User: The target is a SLAP domain-containing protein from Bacillales: MMSFFGKRDKGINGRNAIAASNEHDVQAEFVRTSLMFHGDCDITKQEEYVYRFHHQKLPALKPNQISISGVKLTREEEDVIIVAFIRNSLEKAIRFEIVDIMIVDENGCVWAKKAFDLSSLGEIPALSSIVWRFLFEAGDILAESIPDEEWQIAFGWK

The starting nanobody, numbered sequentially along its chain: QVQLVESGGGLVQPGGSLRLSCAASGFTFDTFAVGWFRQDPGKEREFVAALRWDDGITAYADSVKGRFTISRDNAKNTLYLQMNNPKPEDTAVYYCARNDTGWYLRSAKFYSYWGQGTQVTVSS

This is the structural model for those sequences.
């Protein structure tokens, strides 16, 4: 079941929906996560700097939630690629398998939808984030166009 | 529909050379990474080389550095592996694969699309 739980975070190329936690009345504390890269990462120092900079600018999370926040949307012919942070504010590691990810507008209209097998990510440790790219191919895109400035991410998993 | 088709495998003598090709269809090599892995029977796939398409960054396994060269031909939508001075331990099935993130080039688990492989045999 997919649902929207949060406010989309803004970036240069778009907005994001925060989703997944059913936590409600938490008001007193916000937490931050640390951006990590798995071993053998081939990210350049310049790329790493850019993503750490964008990660630091994200709003703090409530405790005990998972957030996916988009950073960038790129168009390649008929494909769409989004780059997003997956942030884990739980006090334990989490591992994903199949995650449904949607690109939506501010009214919840679905522009793209795809199920991703994220088991290769391995564990995301407690209070940690990872950056990931998500490819939506022509068959995954439902809208005729996706505006650069008004897109958000919705997601769910079981 | 994404497809990767390897070709160019065969028998080669130590010290010779062989060039493998990987033709892609159903996508262009744009912002992705593509690479070569190899596998002995009964073992897991071993990283050989990869190329990140958008900025040309390459990675090589230590065992092949200086002997193998990865390259591309955008007009033919084709990835190559030039195998110079092959050794008997390079004998394996070679697979072409695509990594959708452009990161973590050395680990097979981050590659989502795979070809069917081409056999390379280096005579002893």
């Amino acid at each position: 079941m997919m649902s929207f739980f949060g406010k989309r975070d803004k970036g240069i190329n778009g907005r994001n929906a925060i989703a997944a936690s059913n936590e409600h009345d938490v008001q007193a504390e916000f937490v931050r996560t640390s951006l990590m890269f798995h071993g053998d990462c081939d990210i350049t120092k310049q790329e790493e700097y850019v993503y750490r900079f964008h990660h630091q600018k994200l709003p703090a999370l409530k405790p005990n939630q998972i957030s996916i926040s988009g950073v960038k949307l790129t168009r390649e012919e008929e494909d769409v690629i989004i780059v997003a942070f997956i942030r884990n504010s739980l006090e334990k590691a989490i591992r994903f398998e199949i995650v449904d990810i949607m690109i939506v507008d501010e009214n919840g209209c679905v522009w793209a939808k795809k199920a991703f097998d994220l088991s290769s990510l391995g564990e995301i440790p407690a209070l940690s984030s990872i950056v990931w790219r998500f490819l939506f191919e022509a068959g995954d895109i439902l809208a005729e166009s996706i505006p650069d400035e008004e897109w958000q991410i919705a997601f769910g998993w079981k | 529909q994404v497809q990767l088709v390897e070709s160019g495998g065969g028998l080669v003598q130590p010290g010779g050379s062989l060039r493998l090709s990987c033709a892609a269809s159903g996508f262009t090599f744009d912002t992705f990474a593509v690479g070569w892995f190899r596998q002995d029977p009964g073992k897991e796939r071993e990283f050989v080389a990869a190329l990140r398409w958008d900025d040309g960054i390459t990675a090589y396994a230590d065992s092949v550095k200086g002997r193998f060269t990865i390259s591309r031909d955008n007009a033919k939508n084709t990835l190559y592996l030039q195998m110079n001075n092959p050794k008997p331990e390079d004998t394996a099935v070679y697979y072409c694969a695509r990594n959708d993130t452009g990161w973590y080039l050395r680990s097979a688990k981050f590659y989502s699309y795979w070809g069917q492989g081409t056999q390379v045999t280096v005579s002893s």

Reply: All structures and outcomes here come from computation, with nothing measured.

User: Does Phe110Leu strengthen or weaken the complex with the target?

Reply: It is predicted to strengthen it greatly, and this candidate becomes the running best. In CDR3, leucine rests against the target's Ser120 and Trp132 just as phenylalanine does. The differences lie elsewhere: the binder's Thr28 and Thr31 gain hydrogen bonds to the target's Glu76, its Trp53 meets the target's Arg133, and its Asp30 and Asp55 no longer sit close to acidic target residues. The smaller side chain may let the whole nanobody settle more comfortably.

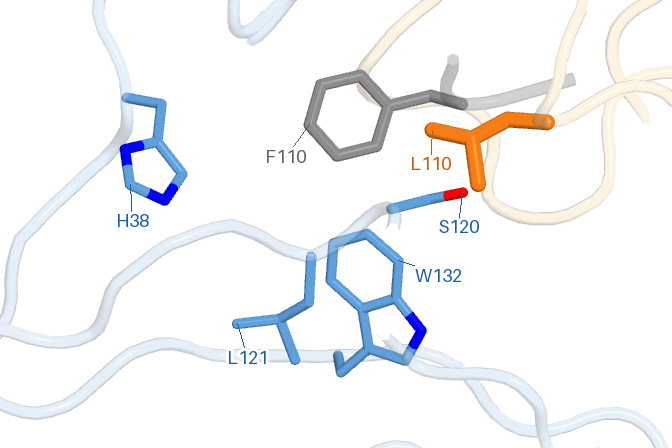
Phe110Leu beside Ser120 and Trp132, with the old side chain gray, the new one orange and target residues blue. Dashes in these pictures mark polar contacts in a single prediction; the text counts only contacts that most of the models share.

User: Does the Asp100Phe variant bind more tightly than the running best?

Reply: No; predicted binding is much weaker. Asp100 in CDR3 only grazes the target's Arg133. Phenylalanine reaches the target's Leu135, but the binder loses the hydrogen bonds from Thr28 to Glu76 and the backbone bond from Thr31 to Arg133. The bulky ring seems to gain its hydrophobic contact at the expense of CDR1.

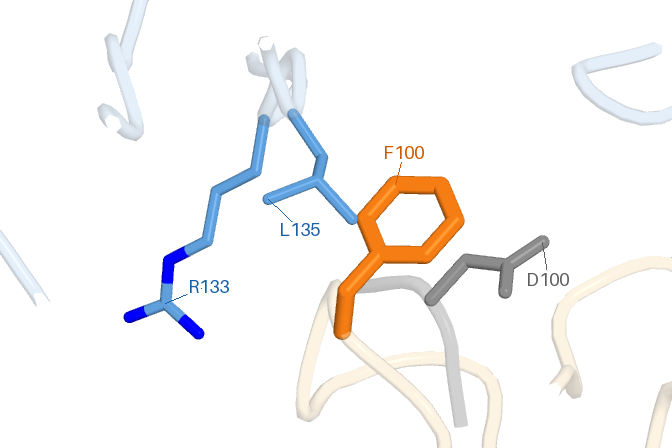
Asp100Phe with the target's Arg133 and Leu135.

User: Would you tag Tyr104Phe as better, worse or a tie?

Reply: Far worse, by prediction. Tyr104 in CDR3 lies against the target's His38, Asp40, Cys41 and Trp132. With phenylalanine there is no reliable binding pose, so new contacts cannot be described. Only a hydroxyl is removed, and in the starting design this tyrosine hydrogen-bonds to the His38 backbone, which suggests that its polar tip matters.

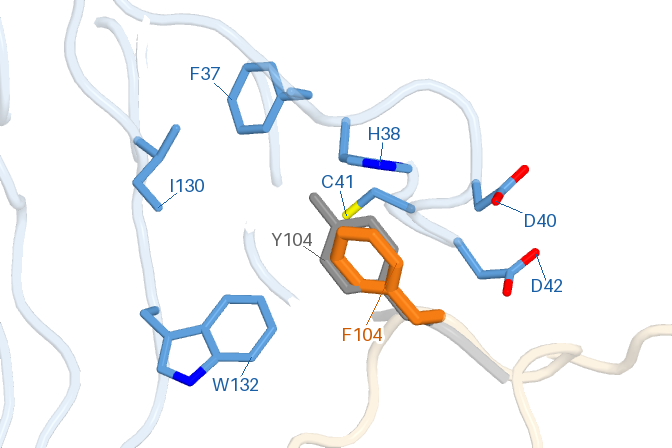
Tyr104Phe among the target's His38, Asp40, Cys41 and Trp132.

User: Does Tyr104Ser make the association less stable?

Reply: Yes, the modelled association becomes much less stable, again without a trustworthy pose. Serine has a hydroxyl, but it is probably too short to place it where tyrosine does or to cover the target's His38 and Trp132. The position appears to need reach as well as polarity.

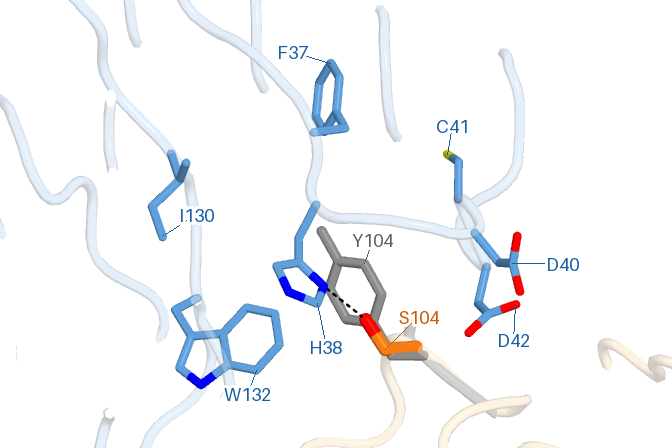
Tyr104Ser with the target's His38, Asp40, Cys41 and Trp132.

User: Is Trp103Phe + Tyr104Arg going to bind the target worse?

Reply: No, it is expected to bind about equally, so the running best stays. At CDR3 position 103, phenylalanine keeps tryptophan's contacts with the target's Tyr51, Val131, Trp132 and Arg133, trades Cys41 for Ile43, and lacks the backbone bond to Asp42. Arg104 still lies against the target's His38 and Trp132, adding a salt bridge to Asp40 and a hydrogen bond to the Ser120 backbone. The binder's Leu105, however, lets go of Asp42. Gains and losses may cancel, and arginine fits the idea of a long, polar-tipped residue at 104.

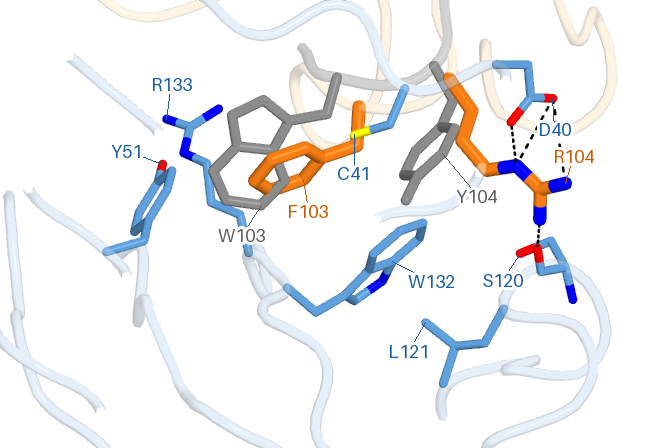
Trp103Phe + Tyr104Arg near the target's Asp40, Tyr51, Ser120 and Trp132.

User: Does Tyr113Thr strengthen or weaken the complex?

Reply: It weakens the computed complex considerably. Tyr113 in CDR3 hydrogen-bonds to the target's Glu137, whereas threonine, presumably too short, makes no lasting contact. The binder's Thr28 and Thr31 also lose their hold on Glu76, and its Asp30 and Asp55 come near the target's Glu77 and Glu47, where like charges repel.

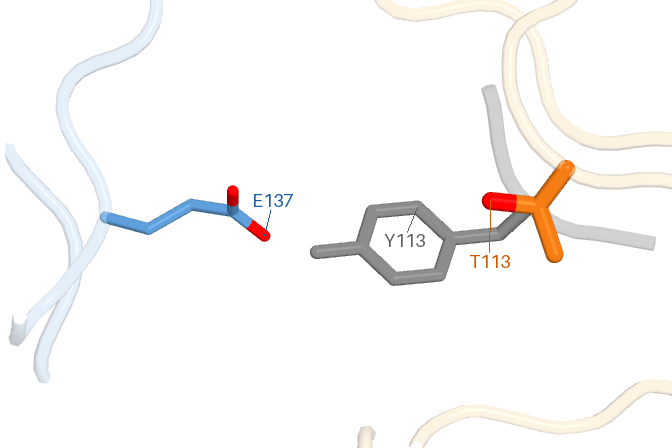
Tyr113Thr and the target's Glu137.

User: Does Leu105Ser bind more tightly than the running best?

Reply: No; binding is predicted to be far weaker. Leu105 in CDR3 leans on the target's Asp42 and bonds to it through the backbone, while serine merely brushes Asp40 and Cys41. The nanobody shifts, forming salt bridges from its Arg98 and Asp100 to the target's Glu137 and Lys114, but losing the CDR1 hydrogen bonds to Glu76. Leucine's bulk may be what holds this stretch of backbone in place.

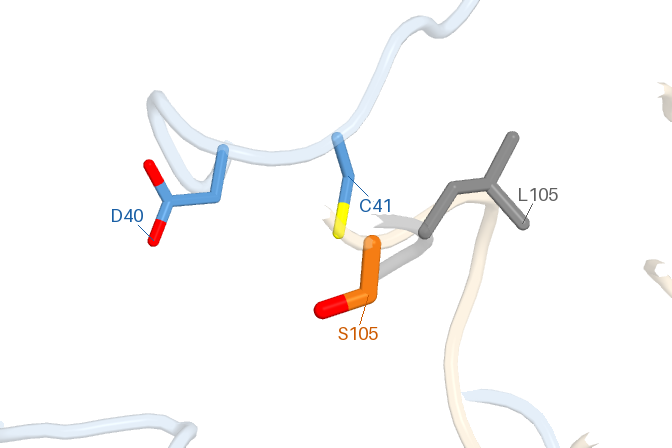
Leu105Ser near the target's Asp40 and Cys41, with the old binder superimposed on the new pose.

User: Better, worse or tie for Thr101Ile + Trp103Phe?

Reply: Better in the prediction, and both mutations enter the running best. Ile101 in CDR3 keeps threonine's contact with the target's Trp132 but drops its backbone bond to Arg133. Phe103 retains the backbone bond to Asp42 and sits among the target's Ile43, Tyr51, Val131 and Trp132, giving up Cys41 and Arg133. The binder's Asp100 also gains contact with Leu135. Both new side chains plausibly suit this largely hydrophobic patch, though neither can be credited alone.

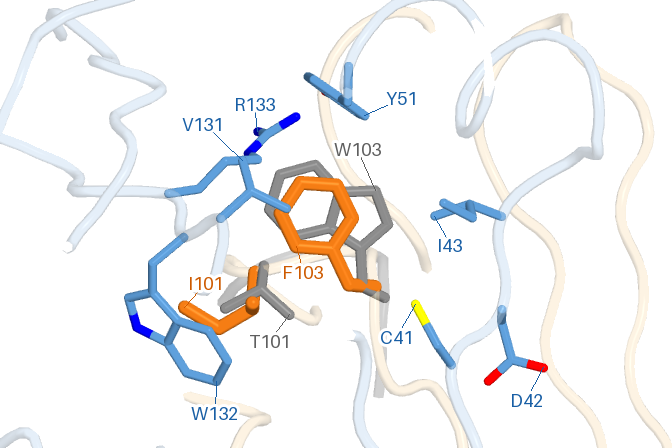
Thr101Ile + Trp103Phe with the target's Asp42, Ile43, Tyr51, Val131 and Trp132.

User: Does Ile57Val + Phe103Glu make the association less stable?

Reply: Yes, far less stable in the model, with no dependable pose. Ile57 in CDR2 covers the target's Asp42, Ile43 and Thr44, and valine is a carbon shorter. Glutamate replaces an aromatic ring with a negative charge in a hydrophobic pocket beside the target's Asp42. That looks the harsher mutation, but their effects are not separated.

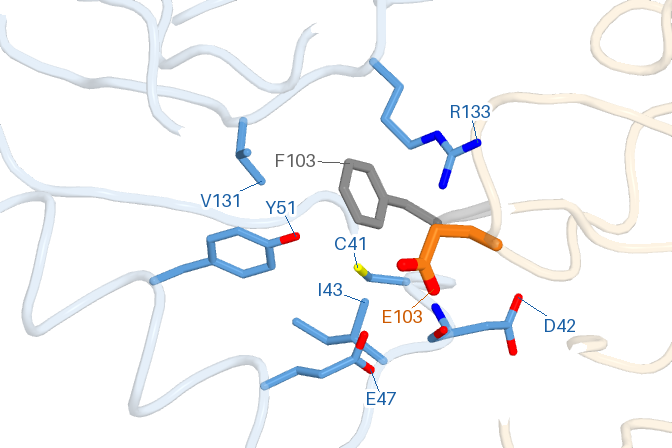
Phe103Glu near the target's Asp42, Ile43, Tyr51 and Val131, with the variant superimposed on the earlier design's pose.

User: Is Gly26Tyr going to bind worse?

Reply: Yes, it is predicted to bind worse. Neither glycine nor tyrosine at this CDR1 position touches the target consistently, so the contacts do not explain the result. Glycine may allow a loop shape that tyrosine resists.

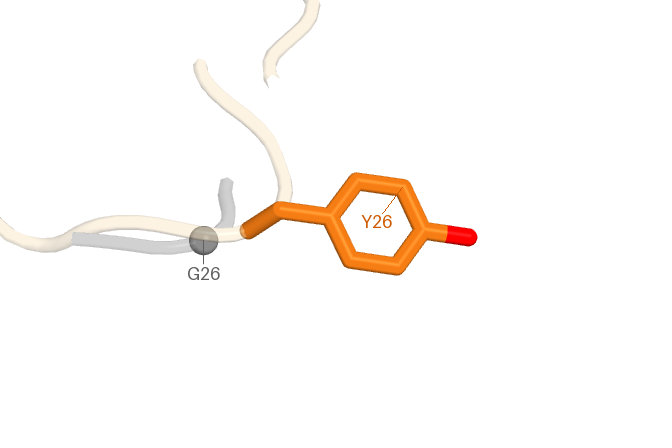
Gly26Tyr, with no target residue near enough to be drawn.

User: Does Tyr113Lys strengthen or weaken the complex?

Reply: It strengthens the modelled complex and joins the running best. Tyrosine's hydrogen bond to the target's Glu137 becomes a salt bridge. Lysine has the reach that threonine lacks and adds a complementary charge, which probably explains how the three residues compare.

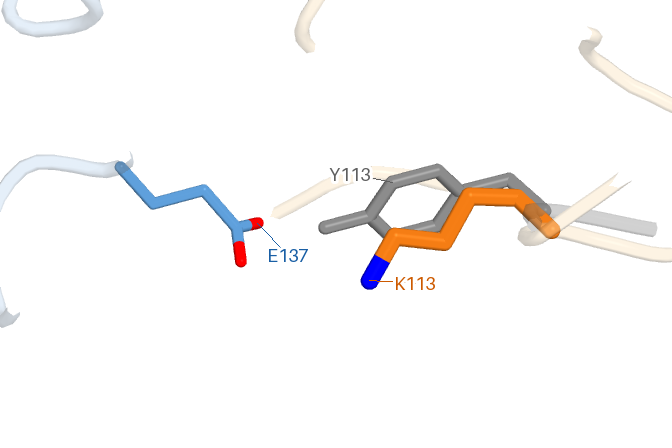
Tyr113Lys and the target's Glu137.

User: Does Asn99Ile + Lys109His bind more tightly than the running best?

Reply: No; computed binding is much weaker, and no convincing pose emerges. Both positions are in CDR3, where Asn99 has no persistent target contact and Lys109 only skims the target's Ser120. Such sparse contacts cannot account for the loss. Either residue might support the loop's own shape.

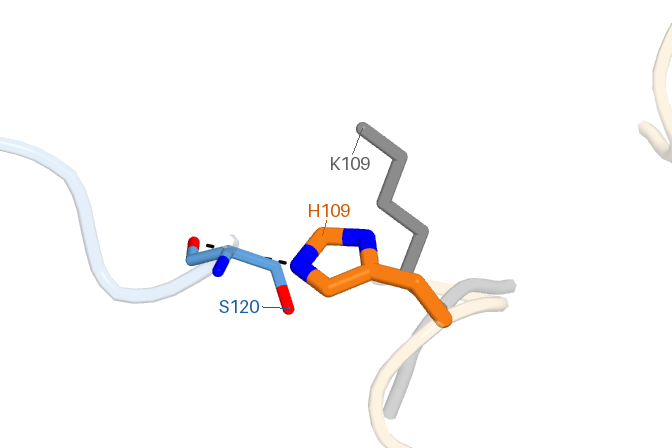
Lys109His beside the target's Ser120.

User: How would you tag Ile101Thr + Tyr104Ser?

Reply: Much worse, as predicted. Thr101 stays on the target's Trp132 and recovers its backbone bond to Arg133. Ser104 loses tyrosine's packing and hydrogen bond with the target's His38, and makes only glancing contact with Asp40, Cys41 and Trp132. Serine also fares badly alone in an earlier candidate, making it the likelier cause, though threonine may contribute.

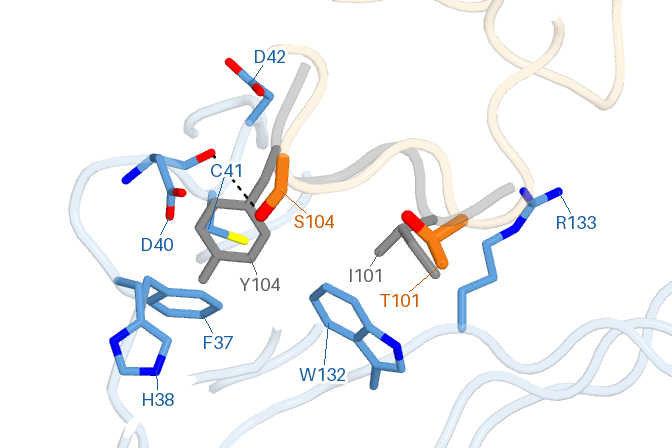
Ile101Thr + Tyr104Ser with the target's His38, Asp40, Cys41, Trp132 and Arg133.

User: Does Ile101Trp make the association less stable?

Reply: Yes, the predicted association is far less stable. Isoleucine rests on the target's Trp132, while the tryptophan variant has no well-defined pose. The space that accepts threonine or isoleucine is probably too tight for a double ring.

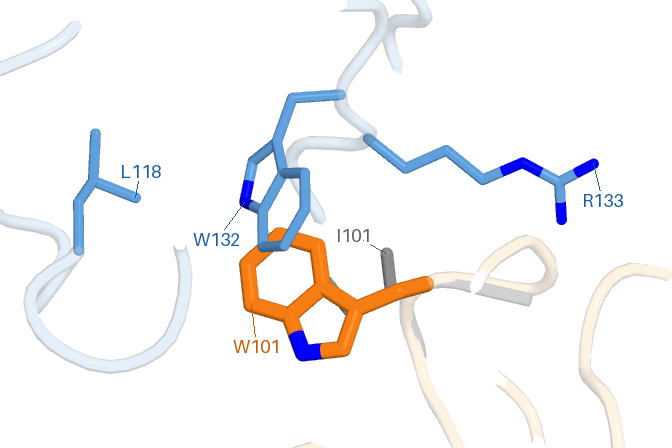
Ile101Trp near the target's Leu118, Trp132 and Arg133.

User: Is Thr31Leu + Ile101Leu going to bind worse?

Reply: Yes, it is expected to bind much worse. Leu31 in CDR1 keeps the backbone bond to the target's Arg133 and adds contact with Ile81, but it cannot make threonine's hydrogen bond to Glu76. The binder's Thr28 backbone and Phe32 also lose contact with that glutamate. Leu101 stays on the target's Trp132 and reaches Arg133. The disruption around Glu76 is a plausible cause, although a cost from Leu101 cannot be excluded.

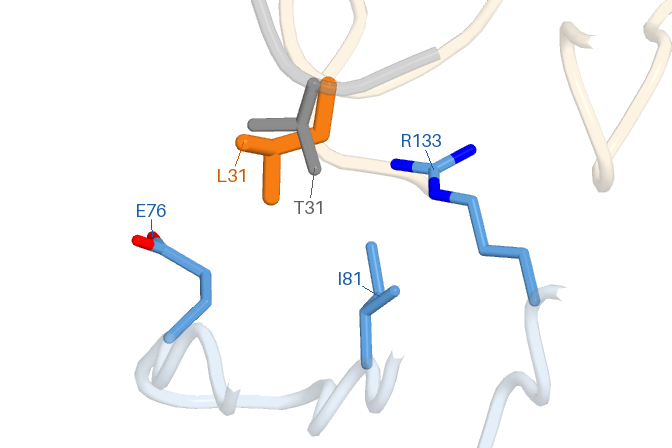
Thr31Leu with the target's Glu76, Ile81 and Arg133.

User: Does Thr31Ile strengthen or weaken the complex?

Reply: It weakens the predicted complex. Like leucine, isoleucine touches the target's Glu76 and Ile81 and keeps the backbone bond to Arg133, without a side-chain hydrogen bond. The binder's Thr28 loses its backbone bond to Glu76, Phe32 pulls away from Glu76 and Ile81, and Asp30 approaches Glu76's like charge. Isoleucine is branched like threonine, so the missing hydroxyl or the added bulk probably matters.

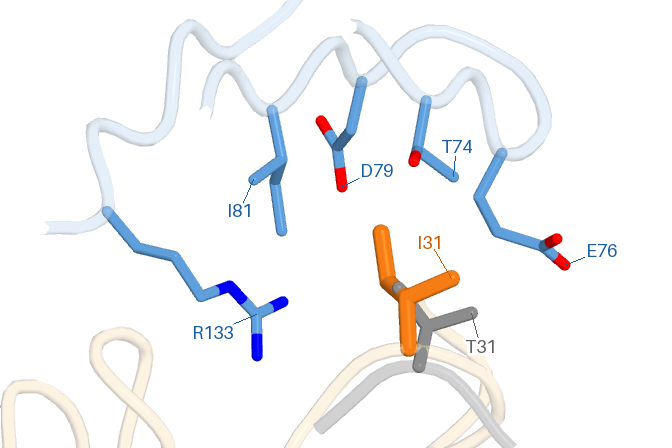
Thr31Ile among the target's Glu76, Ile81 and Arg133.

User: Does Ile101Thr + Leu105Met bind more tightly than the running best?

Reply: No; modelled binding is far weaker. Thr101 keeps the contact with the target's Trp132 and regains the Arg133 backbone bond, while Met105 holds the target's Asp42 much as leucine does. The only evident loss is between the binder's Ile57 and the target's Ile43. That hardly explains so large a drop, and neither mutation can be singled out.

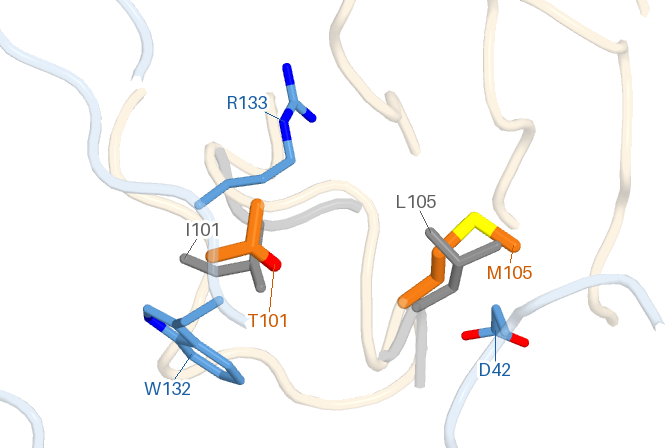
Ile101Thr + Leu105Met with the target's Asp42, Trp132 and Arg133.

User: Better, worse or tie for Arg52Leu?

Reply: Far worse, according to the prediction. Arg52 in CDR2 forms a salt bridge with the target's Glu47 and a hydrogen bond to the Asp42 backbone. Leucine can make neither and scarcely reaches Asp42, and the binder's Ile57 again parts from Ile43. This acidic patch appears to need a long, positively charged partner.

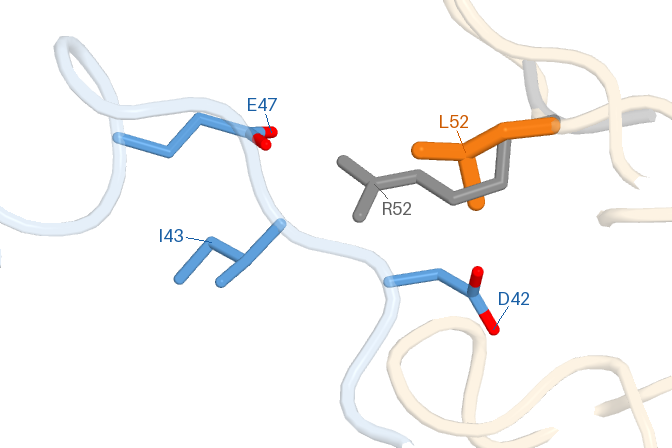
Arg52Leu with the target's Asp42, Ile43 and Glu47.

User: Which design comes out best overall?

Reply: The one carrying Thr101Ile + Trp103Phe + Phe110Leu + Tyr113Lys, all in CDR3. It is predicted to bind far better than the starting nanobody, with a confidently modelled interface.

Its sequence is: QVQLVESGGGLVQPGGSLRLSCAASGFTFDTFAVGWFRQDPGKEREFVAALRWDDGITAYADSVKGRFTISRDNAKNTLYLQMNNPKPEDTAVYYCARNDIGFYLRSAKLYSKWGQGTQVTVSS

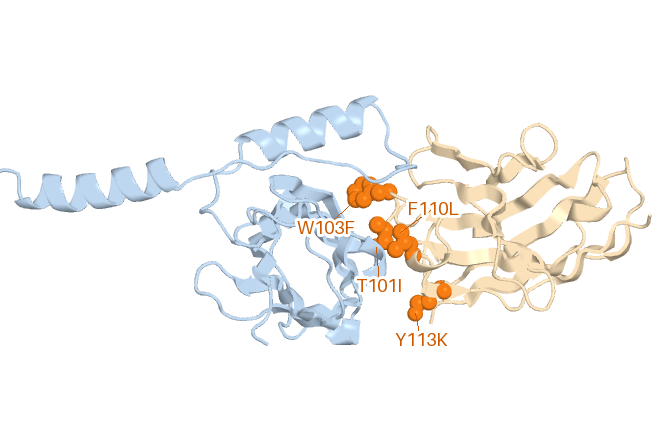
The whole final complex, with the target pale blue, the binder pale orange and the side chains that differ from the start as orange spheres.

User: What does this target want from a binder?

Reply: The predictions favor a hydrophobic CDR3 core around the target's Trp132, with moderately sized Ile101 and Leu110, and an aromatic residue at 103 against the target's Tyr51 and Val131. Position 104 appears to need a long side chain with a polar tip, tyrosine or perhaps arginine. Leu105, Ile57 and the backbone of 103 hold the target's loop around Asp42.

Around that core, the predictions favor partners for the target's glutamates: Arg52 for Glu47, Lys113 for Glu137, and Thr28 and Thr31 for Glu76, with Phe32 covering the target's Ile81 and Leu135 nearby.

They disfavor large rings at 100 and 101, short side chains at 104, 105 and 113, purely hydrophobic replacements at 31, 52 and 104, and probably a negative charge at 103. Even positions with little target contact, such as Gly26 and the Asn99 and Lys109 pair, are best left as they are.